A patch that mixes greasy and charged side chains poses a chemical problem: a binder has to cover the hydrocarbon without stranding polar groups away from water. Here the patch belongs to an XRE family transcriptional regulator from Bacillaceae, where helices and adjoining loops present isoleucine, methionine and valine among lysines and aspartates. The binder is a nanobody. Every structure and every verdict on binding here is computed, not measured.

The target sequence: MFWWKNPKRSKFGKWLDKNGIQQTDFAMKSNVSRRTIWTICNDKNYIPSATIVKKVMDAVKMVDSSKQPKDFFDI

The starting nanobody: EVQLVESGGGLVRAGGSLRLSCAASLRSPTLSIRRWGWFRQDPGKEREFVAAIIVKIEITSYPDSVKGRFTISKDNARNAVYLQMNNLKPEDTAVYYCAVKLEGSRSDSLYDYWGQGTQVTVSS

Co-folded model of the target and the binder:
């Protein structure tokens, strides 16, 4: 029935979903590859580089300036 | 702190087009809009999401029911948002509301302020 619930959906992935933001659109706006954005959204164990975190957070803050890296990443 | 006034509604035949406008009056020059939204509602039904634009990043969102037919756009200089509605269908008949989320809002809601609505009627 609905056996699939994505248990690997990250805090960041859930935040995109809540805001109605497509991963492909976010990848384009953040200048981060679609593959990397997918990995951030679907692999809770993935730890992005400092460069990737900065690019992601720059785009996130254009959506909601109150967000910080700790809201999405264990750092 | 924000007043929203919708306009551009009316009666149109199926297949026709309308352009809705929503103008925001901001009480302070330090206020800015983070997100615009358009919603619609028939009497007795739940409000339905129609379109959104996140101002700074310019990402737009639409449900499948209107994607490809409706386009949201903004005019920051006028503090206005528009909804271009093409190929209208009778099921698009509703009262249309604009909404905004302000930058720096502490509210957990996706939108802080709502307009009074404008009627759109699509006849067969």
């Amino acid at each position: 029935m609905f056996w699939w619930k994505n248990p690997k959906r990250s805090k960041f992935g859930k935040w995109l979903d809540k805001n109605g933001i497509q991963q492909t659109d976010f990848a384009m706006k953040s200048n981060v590859s679609r593959r990397t954005i997918w990995t951030i959204c679907n692999d809770k164990n993935y730890i992005p580089s400092a460069t990737i975190v900065k690019k992601v957070m720059d785009a996130v803050k254009m959506v909601d300036s109150s967000k910080q890296p700790k809201d999405f990443f264990d750092i | 702190e924000v007043q929203l006034v919708e306009s551009g509604g009316g009666l149109v035949r199926a297949g026709g087009s309308l352009r809705l406008s929503c103008a925001a009056s901001l009480r302070s020059p330090t206020l800015s809009i983070r997100r615009w939204g358009w919603f619609r509602q028939d009497p007795g039904k739940e409000r339905e999401f129609v379109a959104a634009i996140i101002v700074k990043i310019e990402i737009t969102s639409y449900p499948d029911s209107v994607k490809g037919r409706f386009t949201i756009s903004k005019d920051n200089a006028r503090n206005a948002v528009y909804l271009q509605m093409n190929n209208l269908k009778p099921e698009d008949t509703a009262v249309y509301y604009c909404a905004v989320k302000l930058e720096g809002s502490r509210s957990d809601s996706l939108y802080d302020y709502w307009g009074q609505g404008t009627q759109v009627t699509v006849s067969s």

Numbering runs sequentially along each chain, without an antibody scheme. Each mutant is compared with the parent sequence, meaning the best design so far.

The first mutation is I54F, in the nanobody's CDR2 loop, where Ile54 rests against the target's Ile21 and Val63. The calculation favors it. Phe54 keeps both contacts and reaches the target's Asn19, probably because the ring covers more surface. In CDR3, Glu103 also gains a hydrogen bond to the target's Ser65. I54F joins the parent sequence.

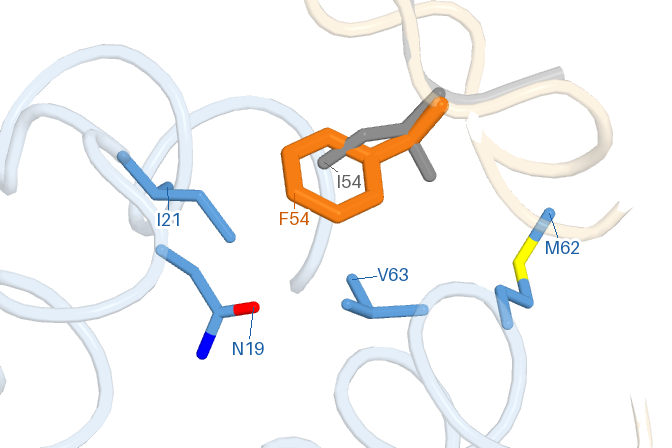
I54F beside target Asn19, Ile21, Met62 and Val63, with the old side chain gray, the new one orange and target residues blue. In every panel, a dashed line is a polar contact in that particular model; the text counts only contacts that most of the models share.

K56E reverses the charge of a CDR2 lysine that lies against the target's Met62. Predicted affinity is far lower, and no reliable binding arrangement emerges. Lysine's long hydrocarbon stem may suit methionine better than a shorter, acidic side chain does.

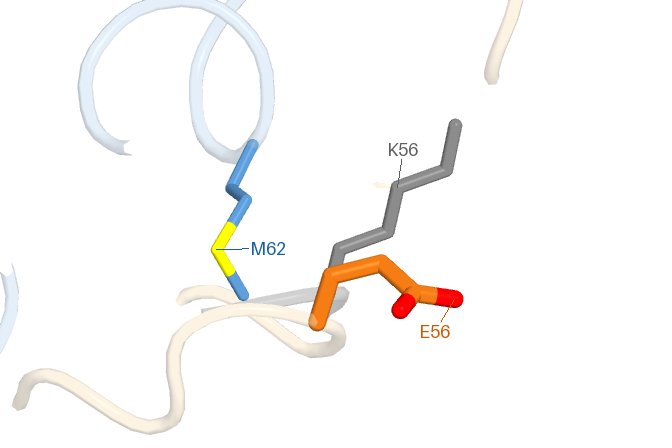
K56E with target Met62.

Nearby, Ile59 touches the target's Ile21, Asp25 and Lys29, and I59R makes it an arginine. The predicted effect is strongly negative. The model cannot place this mutant with confidence. Arginine could in principle pair with Asp25, but it may be too long here, and it brings positive charge toward Lys29.

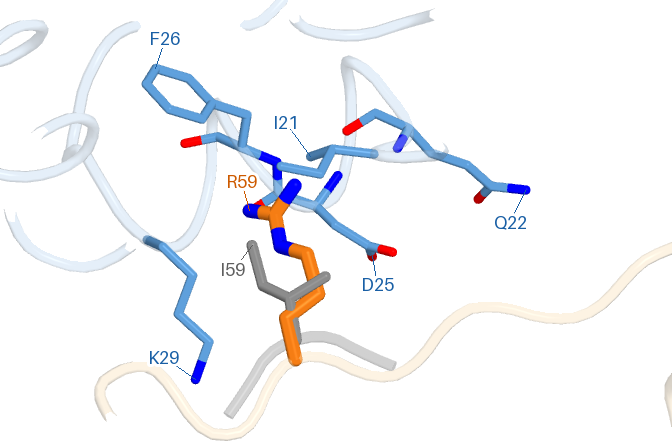
I59R laid onto the parent's pose, near target Ile21, Asp25 and Lys29.

I57L swaps one isomer for another in CDR2. Ile57 nestles among the target's Lys29, Ala59, Met62 and Val63, and its backbone hydrogen-bonds to Lys29. The calculation heavily disfavors the mutant and finds no convincing complex. Leucine is similarly greasy but branches one carbon farther out, so shape probably matters.

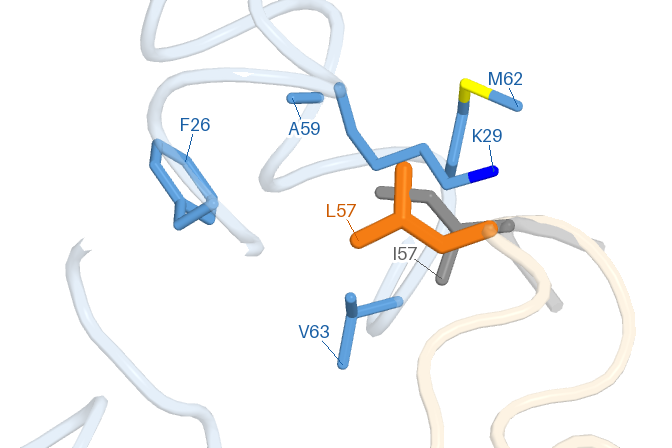
I57L among target Lys29, Ala59, Met62 and Val63.

In CDR1, R35I replaces an arginine that hydrogen-bonds to the target's Asn19. Predicted affinity is lower. Ile35 only grazes Val63, and although the nanobody's Ser61 gains contact with the target's Gly20, that apparently does not repay the lost hydrogen bond.

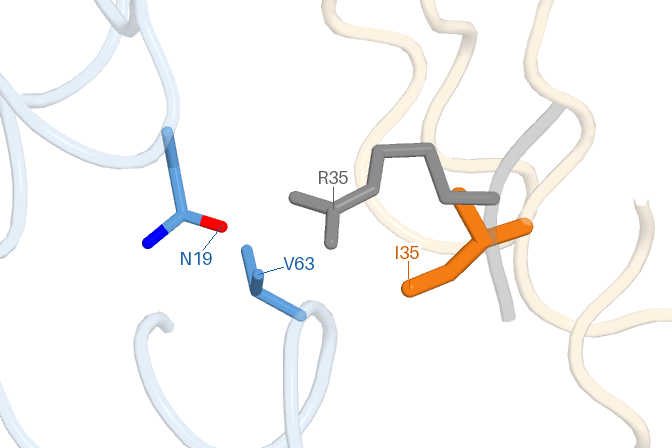
R35I with target Asn19 and Val63.

E103W puts tryptophan in CDR3, in place of the glutamate bonded to the target's Ser65. The predicted effect is positive. Trp103 lies across Val63, Asp64 and Ser65, while the nanobody's Arg34 trades side-on contact with Val63 for a hydrogen bond to its backbone. The broad ring likely helps by covering surface, and removing an acid near Asp64 may help too. The parent sequence now carries I54F and E103W.

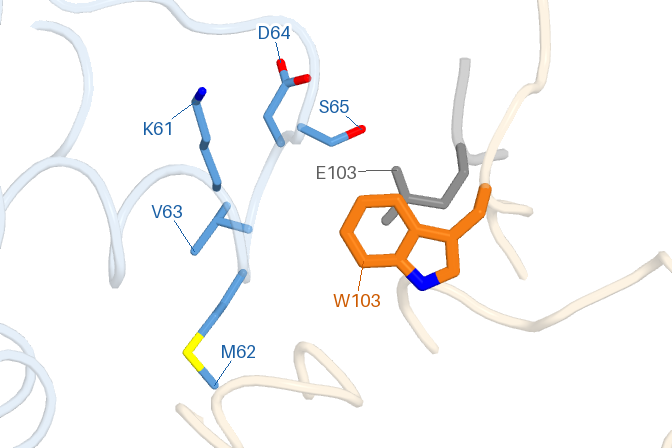
E103W beside target Val63, Asp64 and Ser65.

K56E is tried on this new parent, where Lys56 still leans on the target's Met62. It is strongly disfavored by the calculation. This time Glu56 is modelled touching Met62, so the contacts alone do not explain the drop.

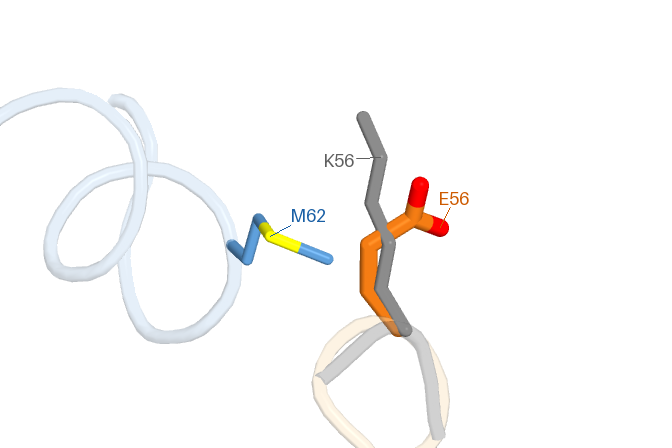
K56E next to target Met62.

I59Y brings an aromatic ring to the spot where Ile59 meets the target's Ile21, Asp25 and Lys29. Predicted affinity falls steeply, with no trustworthy placement of the nanobody. Like arginine, tyrosine may simply be too large.

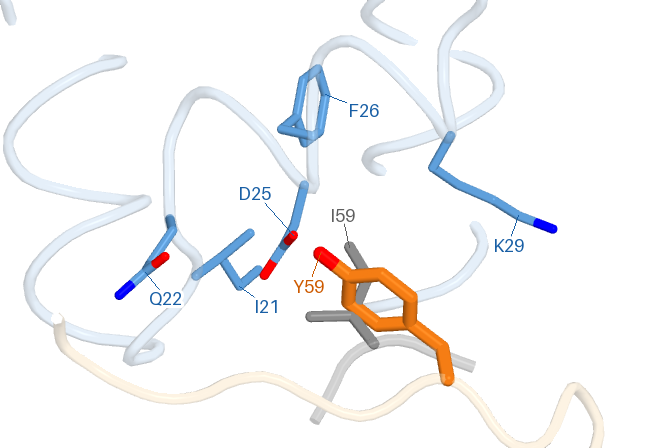
I59Y with target Ile21, Asp25 and Lys29.

W103V shrinks the tryptophan that covers the target's Val63, Asp64 and Ser65. Its predicted effect is sharply negative, and the complex becomes uncertain. Valine is hydrophobic, but presumably too short to span this stretch.

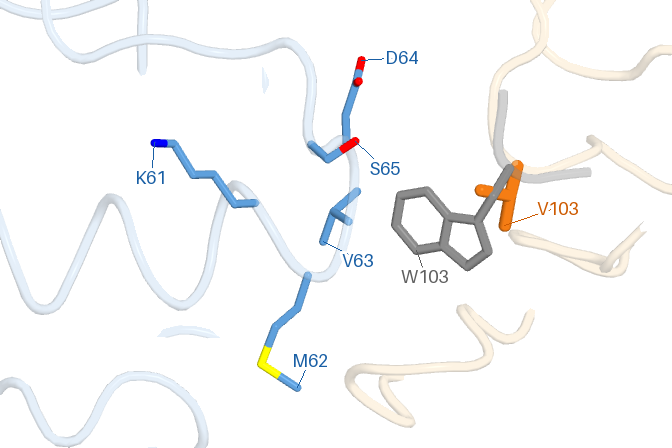
W103V near target Val63, Asp64 and Ser65.

With F54P, proline replaces the ring that contacts the target's Asn19, Ile21 and Val63. The calculation disfavors this by a wide margin and settles on no dependable pose. Proline offers much less surface and constrains the backbone, which could distort CDR2.

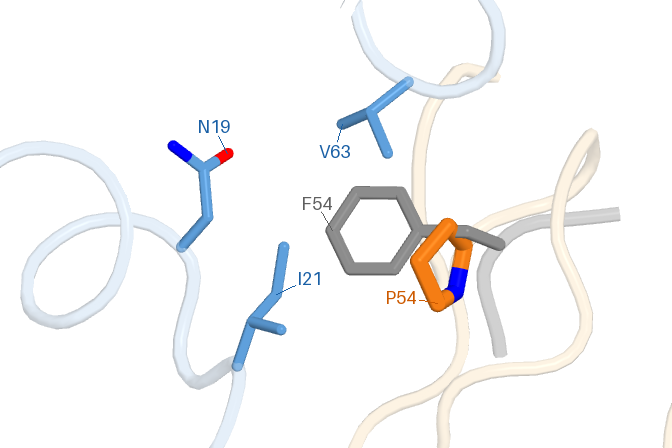
F54P with target Asn19, Ile21 and Val63.

K56W offers the target's Met62 an aromatic partner in place of Lys56. Predicted affinity is much lower, and the binding mode is unresolved. Methionine often pairs well with rings, but taken with K56E, this suggests that the position needs lysine's slender shape, its charge, or both.

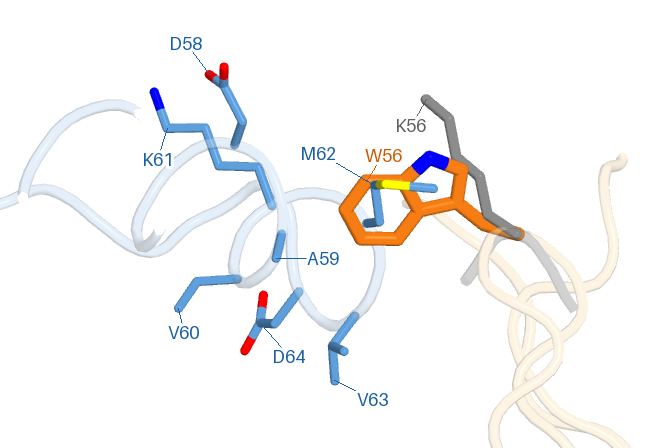
K56W laid onto the parent's pose, with target residues Asp58 through Asp64.

I59V trims a single carbon from the isoleucine touching the target's Ile21, Asp25 and Lys29. The predicted effect is negative. Val59 keeps all these neighbors but probably fills the space less well. With larger residues faring worse still, isoleucine looks close to the preferred size.

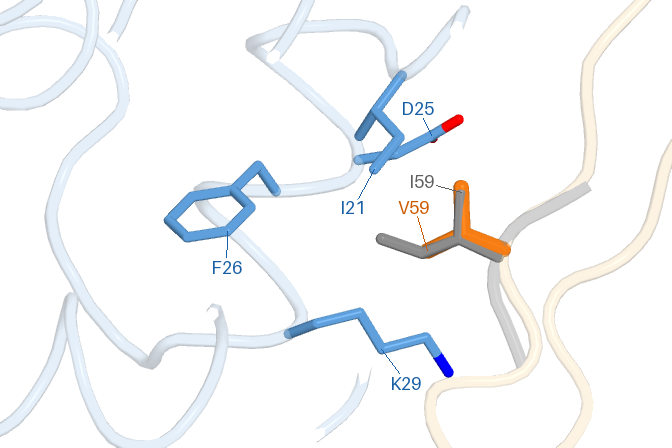
I59V against target Ile21, Asp25 and Lys29.

R34N changes a CDR1 arginine that rests on the target's Asp64, forms a salt bridge with it, and hydrogen-bonds to the backbone of Val63. Predicted affinity is higher. Asn34 keeps only the backbone bond, so the contacts give no obvious reason for the gain. Perhaps an exposed salt bridge is worth little, and a shorter side chain makes the remaining bond with less loss of flexibility. R34N is carried forward with I54F and E103W.

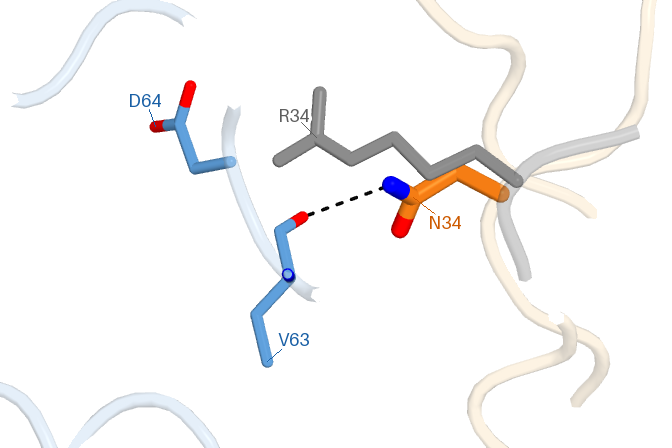
R34N with target Val63 and Asp64.

K56E returns on the updated parent, again replacing the lysine against the target's Met62. The calculation disfavors it, though less severely than before. Glu56 still touches Met62, hinting that charge or finer details of packing make the difference.

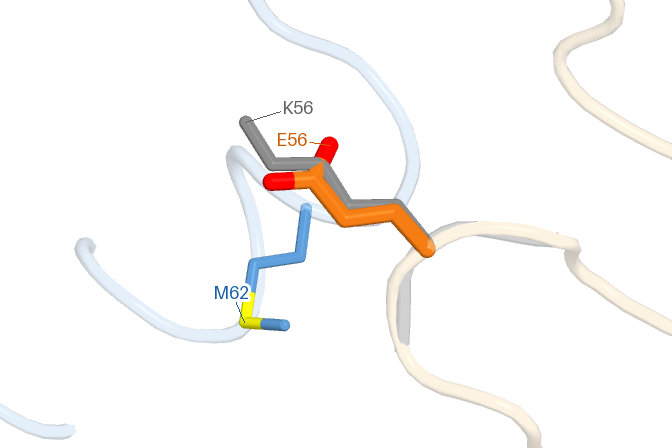
K56E alongside target Met62.

In the current parent, Trp103 sits on the target's Met62, Val63 and Asp64. W103F substitutes a smaller aromatic ring, and predicted affinity drops. Phe103 merely brushes Met62, and the backbone bond from the nanobody's Ile57 to the target's Lys29 disappears. Tryptophan's reach seems to count for more than aromatic character alone.

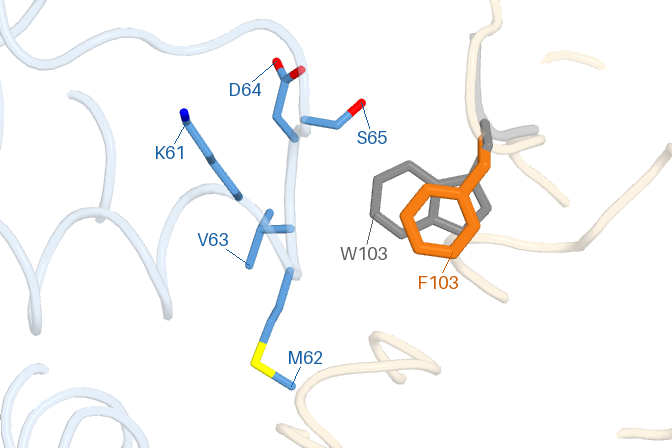
W103F near target Met62, Val63 and Asp64.

I57P alters the residue that binds the target's Lys29 through its backbone and also contacts Ala59, Met62 and Val63. The predicted effect is severely negative, leaving no credible docked structure. Proline changes both side-chain shape and backbone freedom, and the leucine result already suggests little tolerance here.

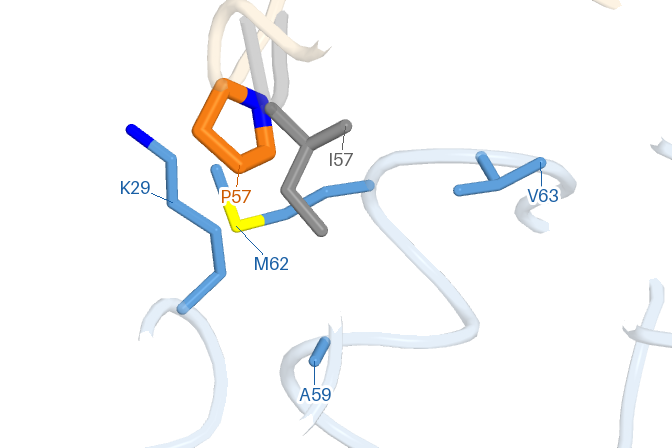
I57P laid onto the parent's pose, among target Lys29, Ala59, Met62 and Val63.

I59R is revisited in the current background, replacing the isoleucine beside the target's Ile21, Asp25 and Lys29. Again predicted affinity is far lower, and the nanobody's position is unclear. The mutations adopted since the earlier attempt apparently do nothing to accommodate arginine.

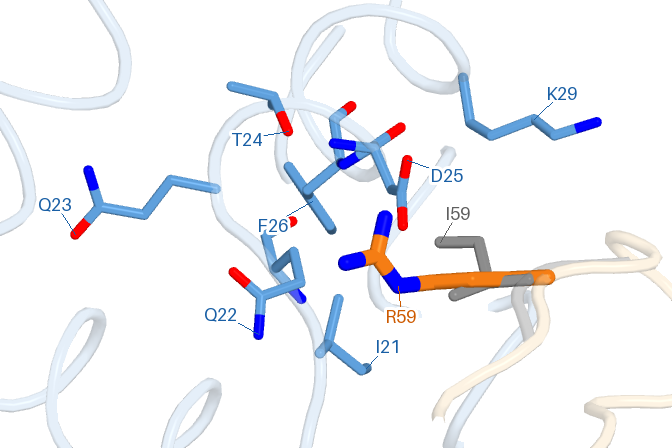
I59R laid onto the parent's pose, near target Ile21, Asp25 and Lys29.

E58Y replaces a CDR2 glutamate that only skims the target's Lys29. The mutant is heavily disfavored by the calculation. Tyr58 skims Lys29 too, so the contacts leave this unexplained. Losing a longer-range attraction between acid and lysine is one possibility.

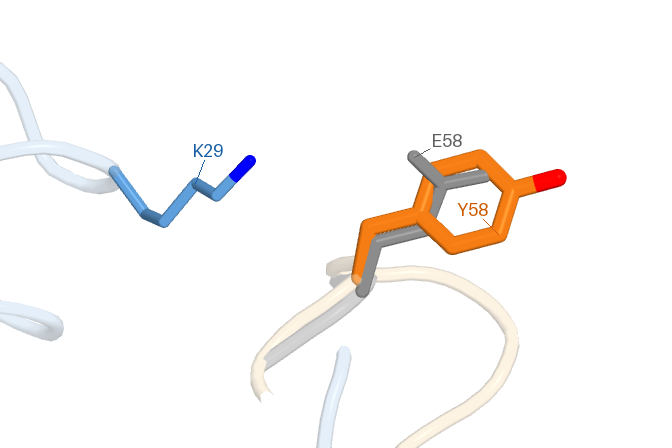
E58Y with target Lys29.

The best design overall combines R34N, I54F and E103W. Its predicted binding is far better than that of the starting nanobody, although the modelled interface is only moderately confident.

Its sequence: EVQLVESGGGLVRAGGSLRLSCAASLRSPTLSINRWGWFRQDPGKEREFVAAIFVKIEITSYPDSVKGRFTISKDNARNAVYLQMNNLKPEDTAVYYCAVKLWGSRSDSLYDYWGQGTQVTVSS

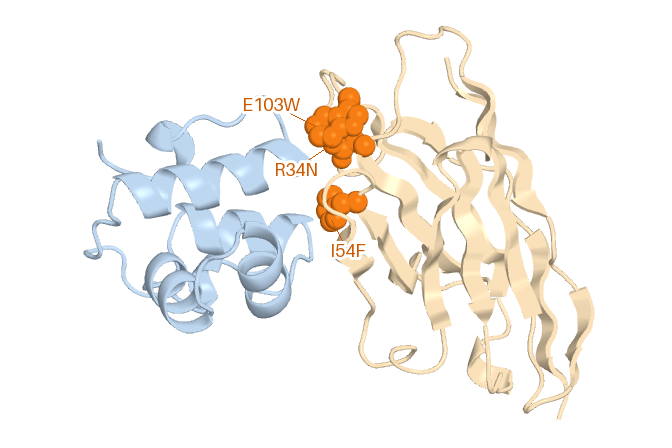
The final complex, with the target pale blue, the nanobody pale orange and the side chains that differ from the start as orange spheres.

The predictions favor a binder that covers the target's Ile21, Met62 and Val63 with closely fitted hydrophobic side chains. CDR2 supplies most of them: phenylalanine at 54, and isoleucine at both 57 and 59. From CDR3, tryptophan at 103 extends the cover over Met62, Val63 and Asp64.

Around that core, the favored design makes hydrogen bonds from Asn34 to the target's Val63 backbone, from Arg35 to Asn19, from the Ile57 backbone to Lys29, and from Ser61 to the Gly20 backbone. A salt bridge to Asp64 appears dispensable. The nanobody's Lys56 and Glu58 are worth keeping despite their modest contacts.

The calculations argue against proline at 54 or 57, leucine at 57, larger or smaller residues at 59, and valine or phenylalanine in place of Trp103. They also disfavor glutamate or tryptophan at 56, tyrosine at 58 and isoleucine at 35. On this surface, a hydrophobic side chain is predicted to pay only where its size and shape fit.